The starting design was a nanobody against a DUF4176 domain-containing protein from Clostridium. It rested its CDR1 and CDR3 loops on a helical face of the target, with CDR3 also reaching a strand. All structures and outcomes described here are unverified predictions from a structural model, not measurements.

Target sequence: MEDKLLPLGSVVDLIGTKEKIVIIGRGPIEKIDNIEQFFDYVGCLYPQGVNPNQQIVFNKEDINTVIFKGYSDAEEDRLNELYLEWIATLKIPKGSIHYNKASSY

Starting nanobody, numbered sequentially along the chain: QVQLAETGGGLVQPGGARTLSCAASESLFKLFTMGWYRQAPGKPRELVAEINSFGRTKYGDSLKGRFTISRDNAANTVNLQMNNLAPEDTALYYCNAKLDLMGSALEYWGQGTQVTVSS

Computed backbone of the complex, before any changes:
């Protein structure tokens, strides 16, 4: 069974870092070195919050610990179903995690 | 899967009116931007009207004042009221639904309903 995406507002840390990240979006598409790539999540640093000049993209495989799971209800469940349909038709390659300030907005 | 079913097409006299309706099979209908597009033979598909989840509307440039889009979130329907129809409005009319996802959008299309305006 495919794991659901974490809800918005979830807090995680990533493998290889102790930084806490708040999930603010799912399914971002980033253009890195002129190649469009998709990721499972986009987040910001906890507790500082959104930095419009820097955002952190990552995938479920990059998560070490789920510290807090955000709000979820039936609308979140249905959105996850639509998201899976979107992924199944997407022709953009999945990106790999990296922390490069020049590639983030 | 989101399914869109258009109704209301057919033959109409010049100067006439017609309402197209689109029924959506989607519980998150209220979150979608709904729209109508049309394609005449030999022409590219063009925007007729769209209405976002907040009720804000946008119309194609050549259609100002003659067409009105509305939605009923309780009924999961979007309607296009077309007035003062002319032969140049003859086209296949498509219902469209979009849900924005972080720089991309889920997009769904109906099969289309033909509107033919004959003199």
């Amino acid at each position: 069974m495919e794991d659901k995406l974490l809800p918005l507002g979830s807090v995680v840390d990533l493998i290889g870092t102790k930084e806490k990240i708040v999930i603010i979006g799912r399914g971002p598409i980033e253009k890195i070195d002129n190649i469009e790539q998709f990721f499972d999540y986009v987040g910001c640093l906890y507790p500082q919050g959104v930095n419009p000049n820097q955002q952190i993209v990552f995938n479920k495989e990059d998560i070490n610990t789920v510290i807090f799971k955000g709000y979820s209800d039936a609308e979140e469940d249905r959105l996850n179903e639509l998201y899976l349909e979107w992924i199944a038709t997407l022709k953009i390659p999945k990106g790999s995690i990296h922390y490069n300030k020049a590639s983030s907005y | 899967q989101v399914q869109l079913a258009e109704t209301g097409g057919g033959l109409v006299q010049p100067g006439g009116a017609r309402t197209l309706s689109c029924a959506a099979s989607e519980s998150l209908f209220k979150l979608f931007t709904m729209g109508w597009y049309r394609q005449a033979p030999g022409k590219p598909r063009e925007l007729v009207a769209e209405i976002n989840s907040f009720g804000r509307t946008k119309y194609g440039d050549s259609l100002k004042g003659r067409f009105t889009i509305s939605r009923d979130n309780a009924a999961n329907t979007v309607n296009l009221q077309m007035n003062n129809l002319a032969p140049e409005d003859t086209a296949l009319y498509y219902c469209n639904a979009k849900l924005d996802l972080m720089g991309s959008a889920l997009e769904y299309w109906g099969q289309g309903t033909q509107v033919t305006v004959s003199s």

In CDR1, E26 and K30 formed salt bridges with target R78 and E75, L28 lay against target E75, R78 and L79, and F32 touched target L82. In CDR3, L101, S104 and L106 gathered around target W86, M102 covered the target strand from G25 to P28, and Y108 hydrogen-bonded to target E85. This design was the first baseline, and every change below was made in the binder.

## Trial 1: positions 101 and 104

Following L101->F/S104->D, the binder was predicted to bind more strongly. L101 had reached only target W86, whereas the phenylalanine ring met L79, L82, Y83 and W86, a hydrophobic patch that plausibly suited a broad, flat side chain. D104 added a hydrogen bond to target W86 and contact with L90, and binder L99 settled against target L82. Either change could have contributed, and both entered the baseline.

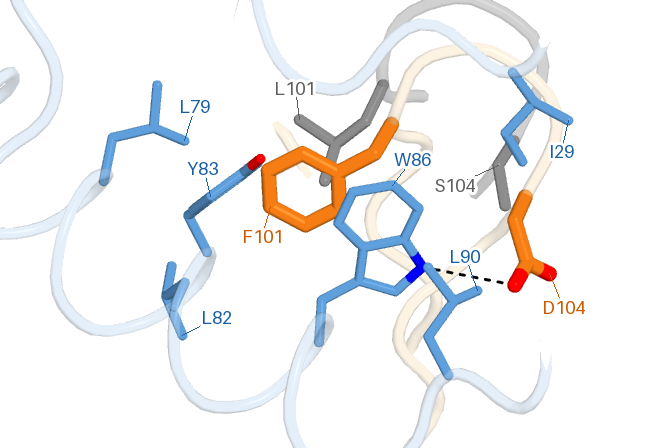
L101->F/S104->D near target L79, L82, Y83, W86 and L90, with old side chains gray, new ones orange and target residues blue. Dashes in these pictures mark polar contacts in a single prediction; a bond that most other predictions lack is treated as absent in the text.

## Trial 2: positions 26 and 32

Upon E26->V/F32->Y, the modelled complex formed far less readily. No reliable pose emerged, so the new contacts were unknown. Valine could not replace the charge pairing with target R78, and tyrosine brought a hydroxyl to a ring that had rested on target L82. The baseline stood.

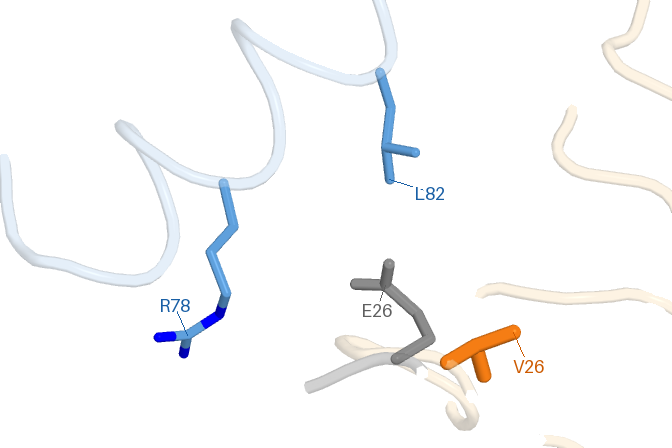
E26->V shown with target R78 and L82.

## Trial 3: positions 30 and 104

After K30->G/D104->E, the predicted affinity was lower. Glycine gave up the salt bridge to target E75. E104 had a backbone-mediated hydrogen bond to target W86, but lacked the aspartate's packing against W86 and L90. Both losses may have mattered, and neither change was kept.

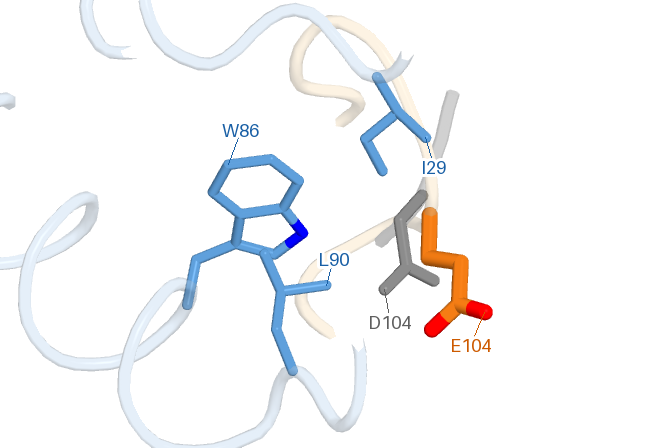
D104->E beside target I29, W86 and L90.

## Trial 4: positions 27 and 103

With S27->G/G103->A, the complex seemed more loosely bound in the model. Binder S27 had only grazed target R78, and alanine at 103 actually increased contact with target I29. The contacts did not explain the decline, and the pair was dropped.

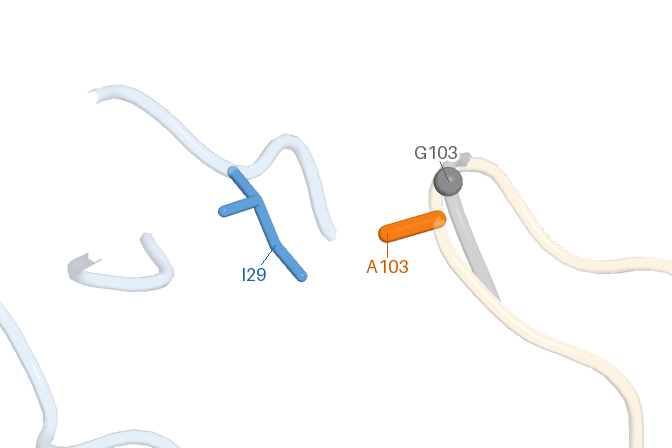
G103->A next to target I29.

## Trial 5: positions 102 and 104

Swapped into the baseline, M102->A/D104->G boosted predicted binding. Alanine gave up the methionine's packing on target G27 and V42 but still touched G25 and P28, while G104 only brushed target W86. In exchange, the binder backbone formed new hydrogen bonds: A102 and G103 to the backbone of target R26 and G27, and A105 to the ring of target W86. Smaller side chains probably let the loop lie close enough to pair with the strand. Both changes joined F101 in the baseline.

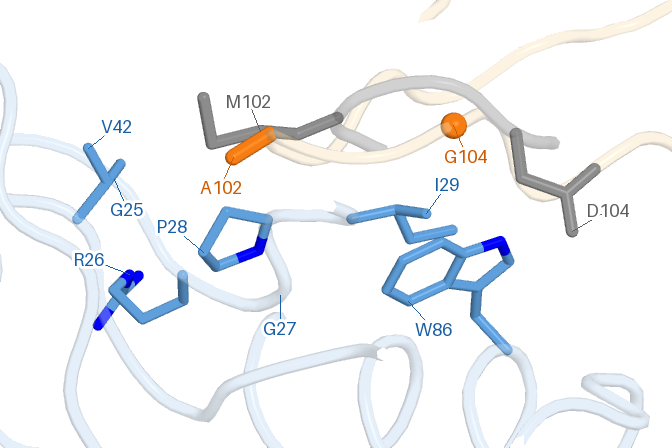
M102->A/D104->G with target G25 to I29, V42 and W86.

## Trial 6: positions 55 and 105

The computed affinity of G55->N/A105->P, set against the baseline, came out about even. Position 55, in CDR2, made no lasting contact as either residue. P105 retained the backbone hydrogen bond to target W86, as expected of a bond accepted by a carbonyl, which proline still has. G104 gained a similar bond, while A102 lost its packing on target G25. The baseline was unchanged.

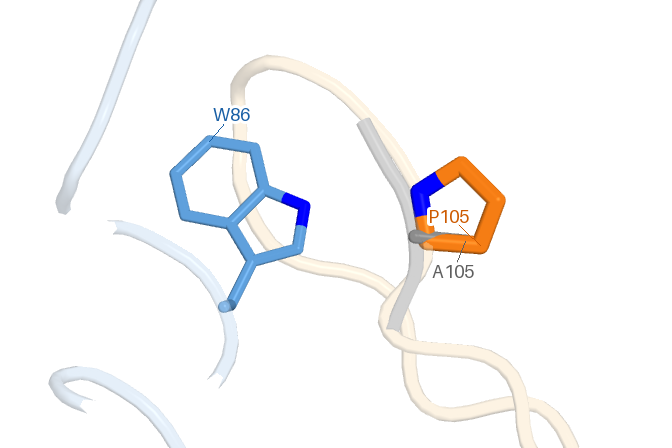
A105->P beside target W86.

## Trial 7: positions 30 and 54

Following K30->Y/F54->Y, the binder was expected to bind more weakly. Y30 packed against target E75 and hydrogen-bonded to it, but a neutral hydroxyl was probably a poor substitute for lysine's positive charge. Position 54 stayed clear of the target, while binder L99 and F101 lost contact with target L82. Neither change was retained.

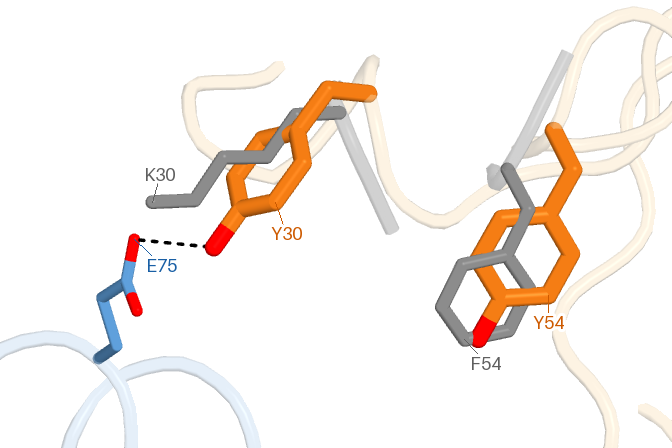
K30->Y/F54->Y, with target E75 drawn.

## Trial 8: positions 30 and 105

Upon K30->Y/A105->P, the predicted complex formed less readily. Y30 again replaced the salt bridge to target E75 with a hydrogen bond, and P105 now only skimmed target W86. Binder F32, L99 and F101 all withdrew from target L82. Since proline had been tolerated in trial 6, the loss of lysine was the likelier cause. The pair was discarded.

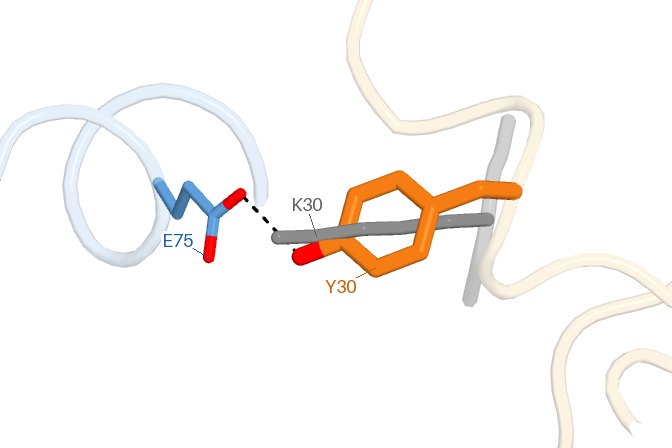
K30->Y facing target E75.

## Trial 9: positions 101 and 104

After F101->L/G104->S, the modelled affinity was lower. Leucine retained only target Y83 from the patch that phenylalanine had covered. S104 hydrogen-bonded to the backbone of target G27 and touched I29 and W86, but binder A102 lost its backbone bond to target R26. The serine's new contacts apparently did not offset these losses, and the baseline stayed.

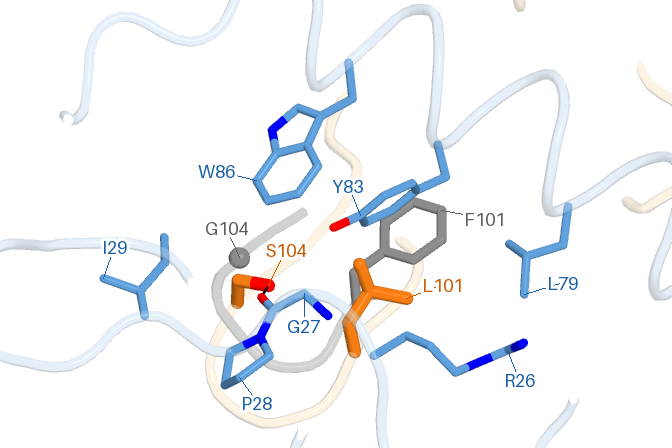
F101->L/G104->S among target R26 to I29, L79, Y83 and W86.

## Trial 10: positions 28 and 106

With L28->W/L106->F, the modelled complex seemed more loosely bound. W28 reached target A74 but left L79, while F106 kept target E85 and W86 but left L82. The backbone bond from binder A105 to target W86 also disappeared. The rigid rings may have fitted the helix less closely than the leucines, which were retained.

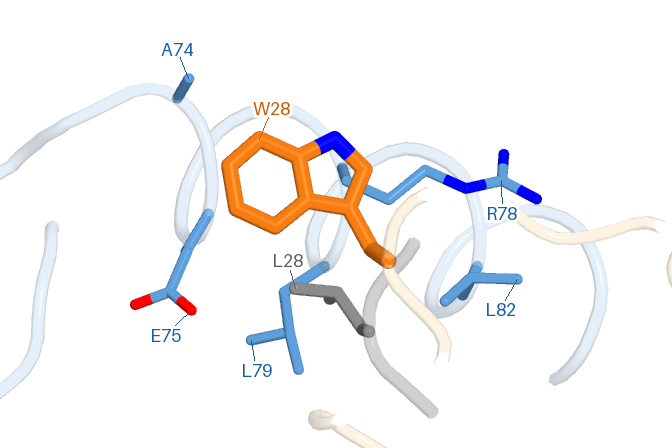
L28->W near target A74, E75, R78, L79 and L82.

## Trial 11: positions 101 and 105

Introduced into the baseline, F101->L/A105->P impaired predicted binding. Leucine again touched only target Y83, P105 lost hold of target W86, and binder A102 lost its bond to target R26. Together with trials 6 and 9, this pointed to the missing phenylalanine as the main cost. Neither change was adopted.

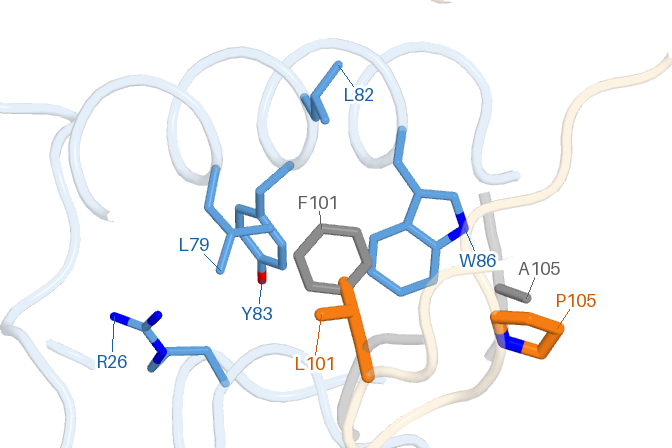
F101->L/A105->P with target R26, L79, L82, Y83 and W86.

## Trial 12: positions 99 and 104

The predicted affinity of L99->Q/G104->S came out far behind the baseline. The binder took a different pose: instead of resting on target L82, residue 99 hydrogen-bonded to the backbone of target G27 and I29, and S104 also bonded to the I29 backbone. A polar amide probably suited the hydrophobic site poorly, and the new bonds did not compensate. The pair was set aside.

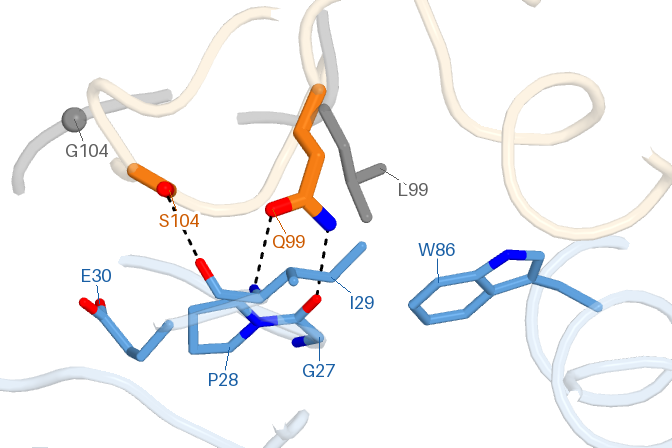
L99->Q/G104->S with target G27 to E30 and W86, the old binder laid onto the new pose.

## Trial 13: positions 99 and 106

Following L99->Y/L106->W, the binder was predicted to bind much more weakly. Y99 met target L79 instead of L82, and W106 gained target Y83 but lost E85. Binder F101 left target L82, and A102 lost both its packing on target G25 and its bond to R26. The added bulk seemed to have displaced CDR3, and both leucines stayed.

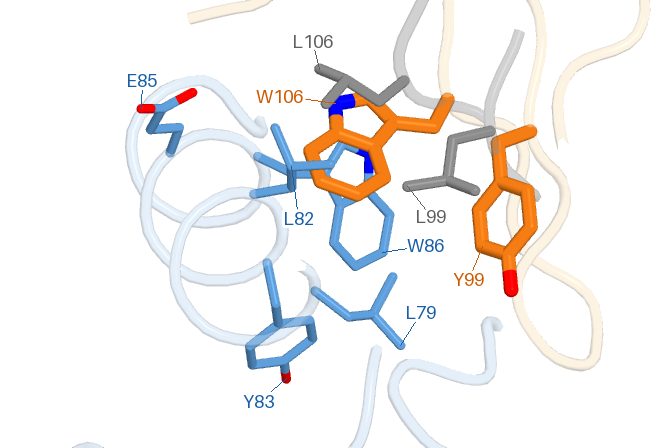
L99->Y/L106->W against target L79, L82, Y83, E85 and W86.

## Trial 14: positions 26 and 101

Upon E26->W/F101->M, the complex was computed to form far less readily. The model could not place the binder with confidence. The changes removed both the charge facing target R78 and the ring covering target L79, L82, Y83 and W86, so the cost could not be apportioned. The baseline remained.

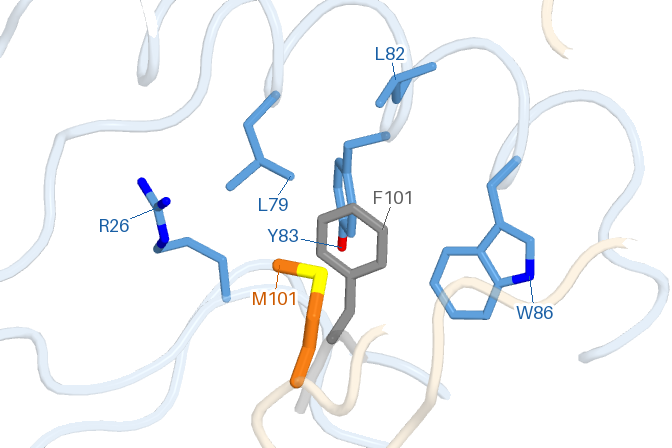
F101->M shown with target R26, L79, L82, Y83 and W86.

## Trial 15: positions 26 and 103

After E26->Y/G103->V, the expected affinity was much lower. No dependable pose was found. Tyrosine could not form the salt bridge to target R78, and branched valine may have been hard to accommodate where glycine had paired with the backbone of target G27. Both changes were dropped.

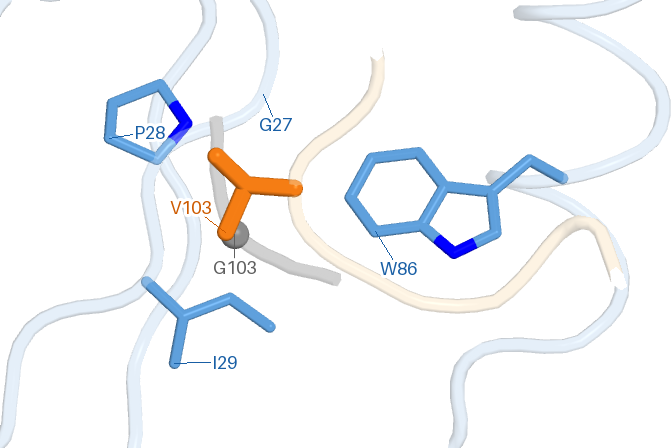
G103->V near target G27, P28, I29 and W86, the variant laid onto the earlier design's pose.

## Trial 16: positions 101 and 108

With F101->G/Y108->S, the predicted complex seemed far more loosely bound. Neither new residue held the target, so the ring's hydrophobic packing and the hydrogen bond to target E85 vanished together. The pose shifted, and binder G104 replaced A102 as the backbone partner of target R26. CDR3 had probably lost its footing on the helix, and the baseline was kept.

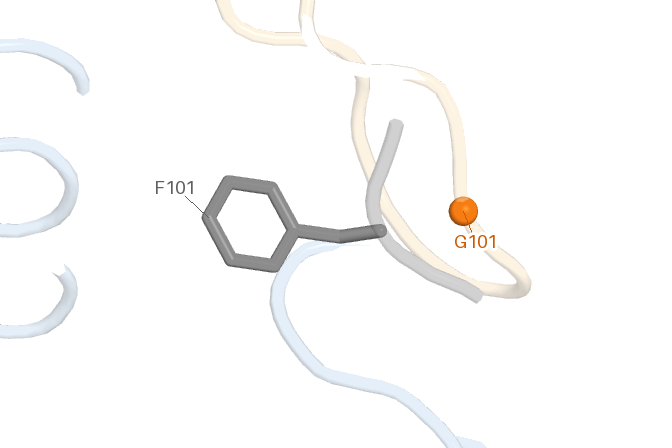
F101->G, with the old binder laid onto the new pose and no target residue close enough to be drawn.

## Trial 17: positions 26 and 30

Placed in the baseline, E26->S/K30->G severely impaired modelled binding. Both salt bridges, to target R78 and E75, were lost, and a new hydrogen bond from binder S27 to target R78 did not make up for them. Binder L28 also left target L79, and F32 and F101 left L82, suggesting that the charge pairs had helped seat the hydrophobic residues. The pair was not kept.

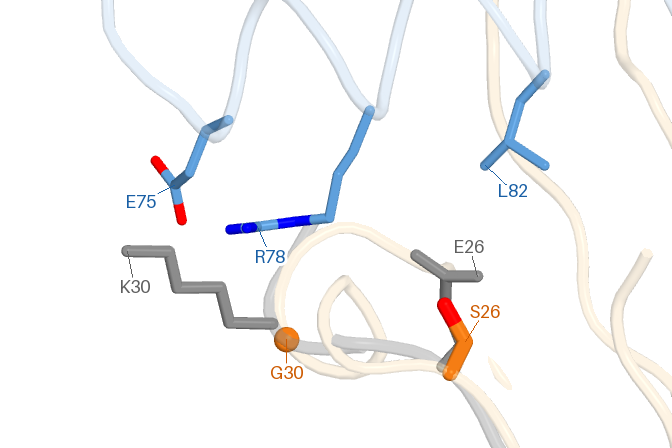
E26->S/K30->G opposite target E75, R78 and L82.

## The resulting design

The best design was that of trial 5, carrying L101->F/M102->A/S104->G relative to the start. It was predicted to bind far better than the starting nanobody, with moderate confidence in the modelled interface.

Final sequence: QVQLAETGGGLVQPGGARTLSCAASESLFKLFTMGWYRQAPGKPRELVAEINSFGRTKYGDSLKGRFTISRDNAANTVNLQMNNLAPEDTALYYCNAKLDFAGGALEYWGQGTQVTVSS

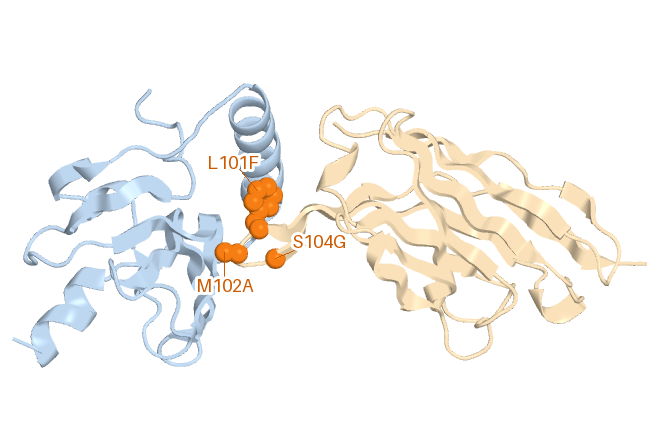
The whole final complex, with the target pale blue, the binder pale orange and the side chains at changed positions 101, 102 and 104 as orange spheres.

## What the target wanted

Because changes came in pairs, preferences at single positions remained inferences. On the helical face, the predictions favored phenylalanine at binder position 101, covering target L79, L82, Y83 and W86, supported by leucines at 28, 99 and 106. The favored design also kept F32 on target L82 and Y108 bonded to target E85. In CDR1, the predictions favored complementary charges: glutamate at 26 for target R78 and lysine at 30 for target E75.

Along the strand, they favored a compact A102, G103 and G104, which appeared to let the binder backbone pair with target R26 and G27 and, at 105, bond to target W86. Positions 54 and 55 offered no steady contact.

The predictions argued against removing either charge, replacing the ring at 101 with a nonaromatic residue, enlarging 103, making 99 polar or exchanging the supporting leucines for aromatic residues.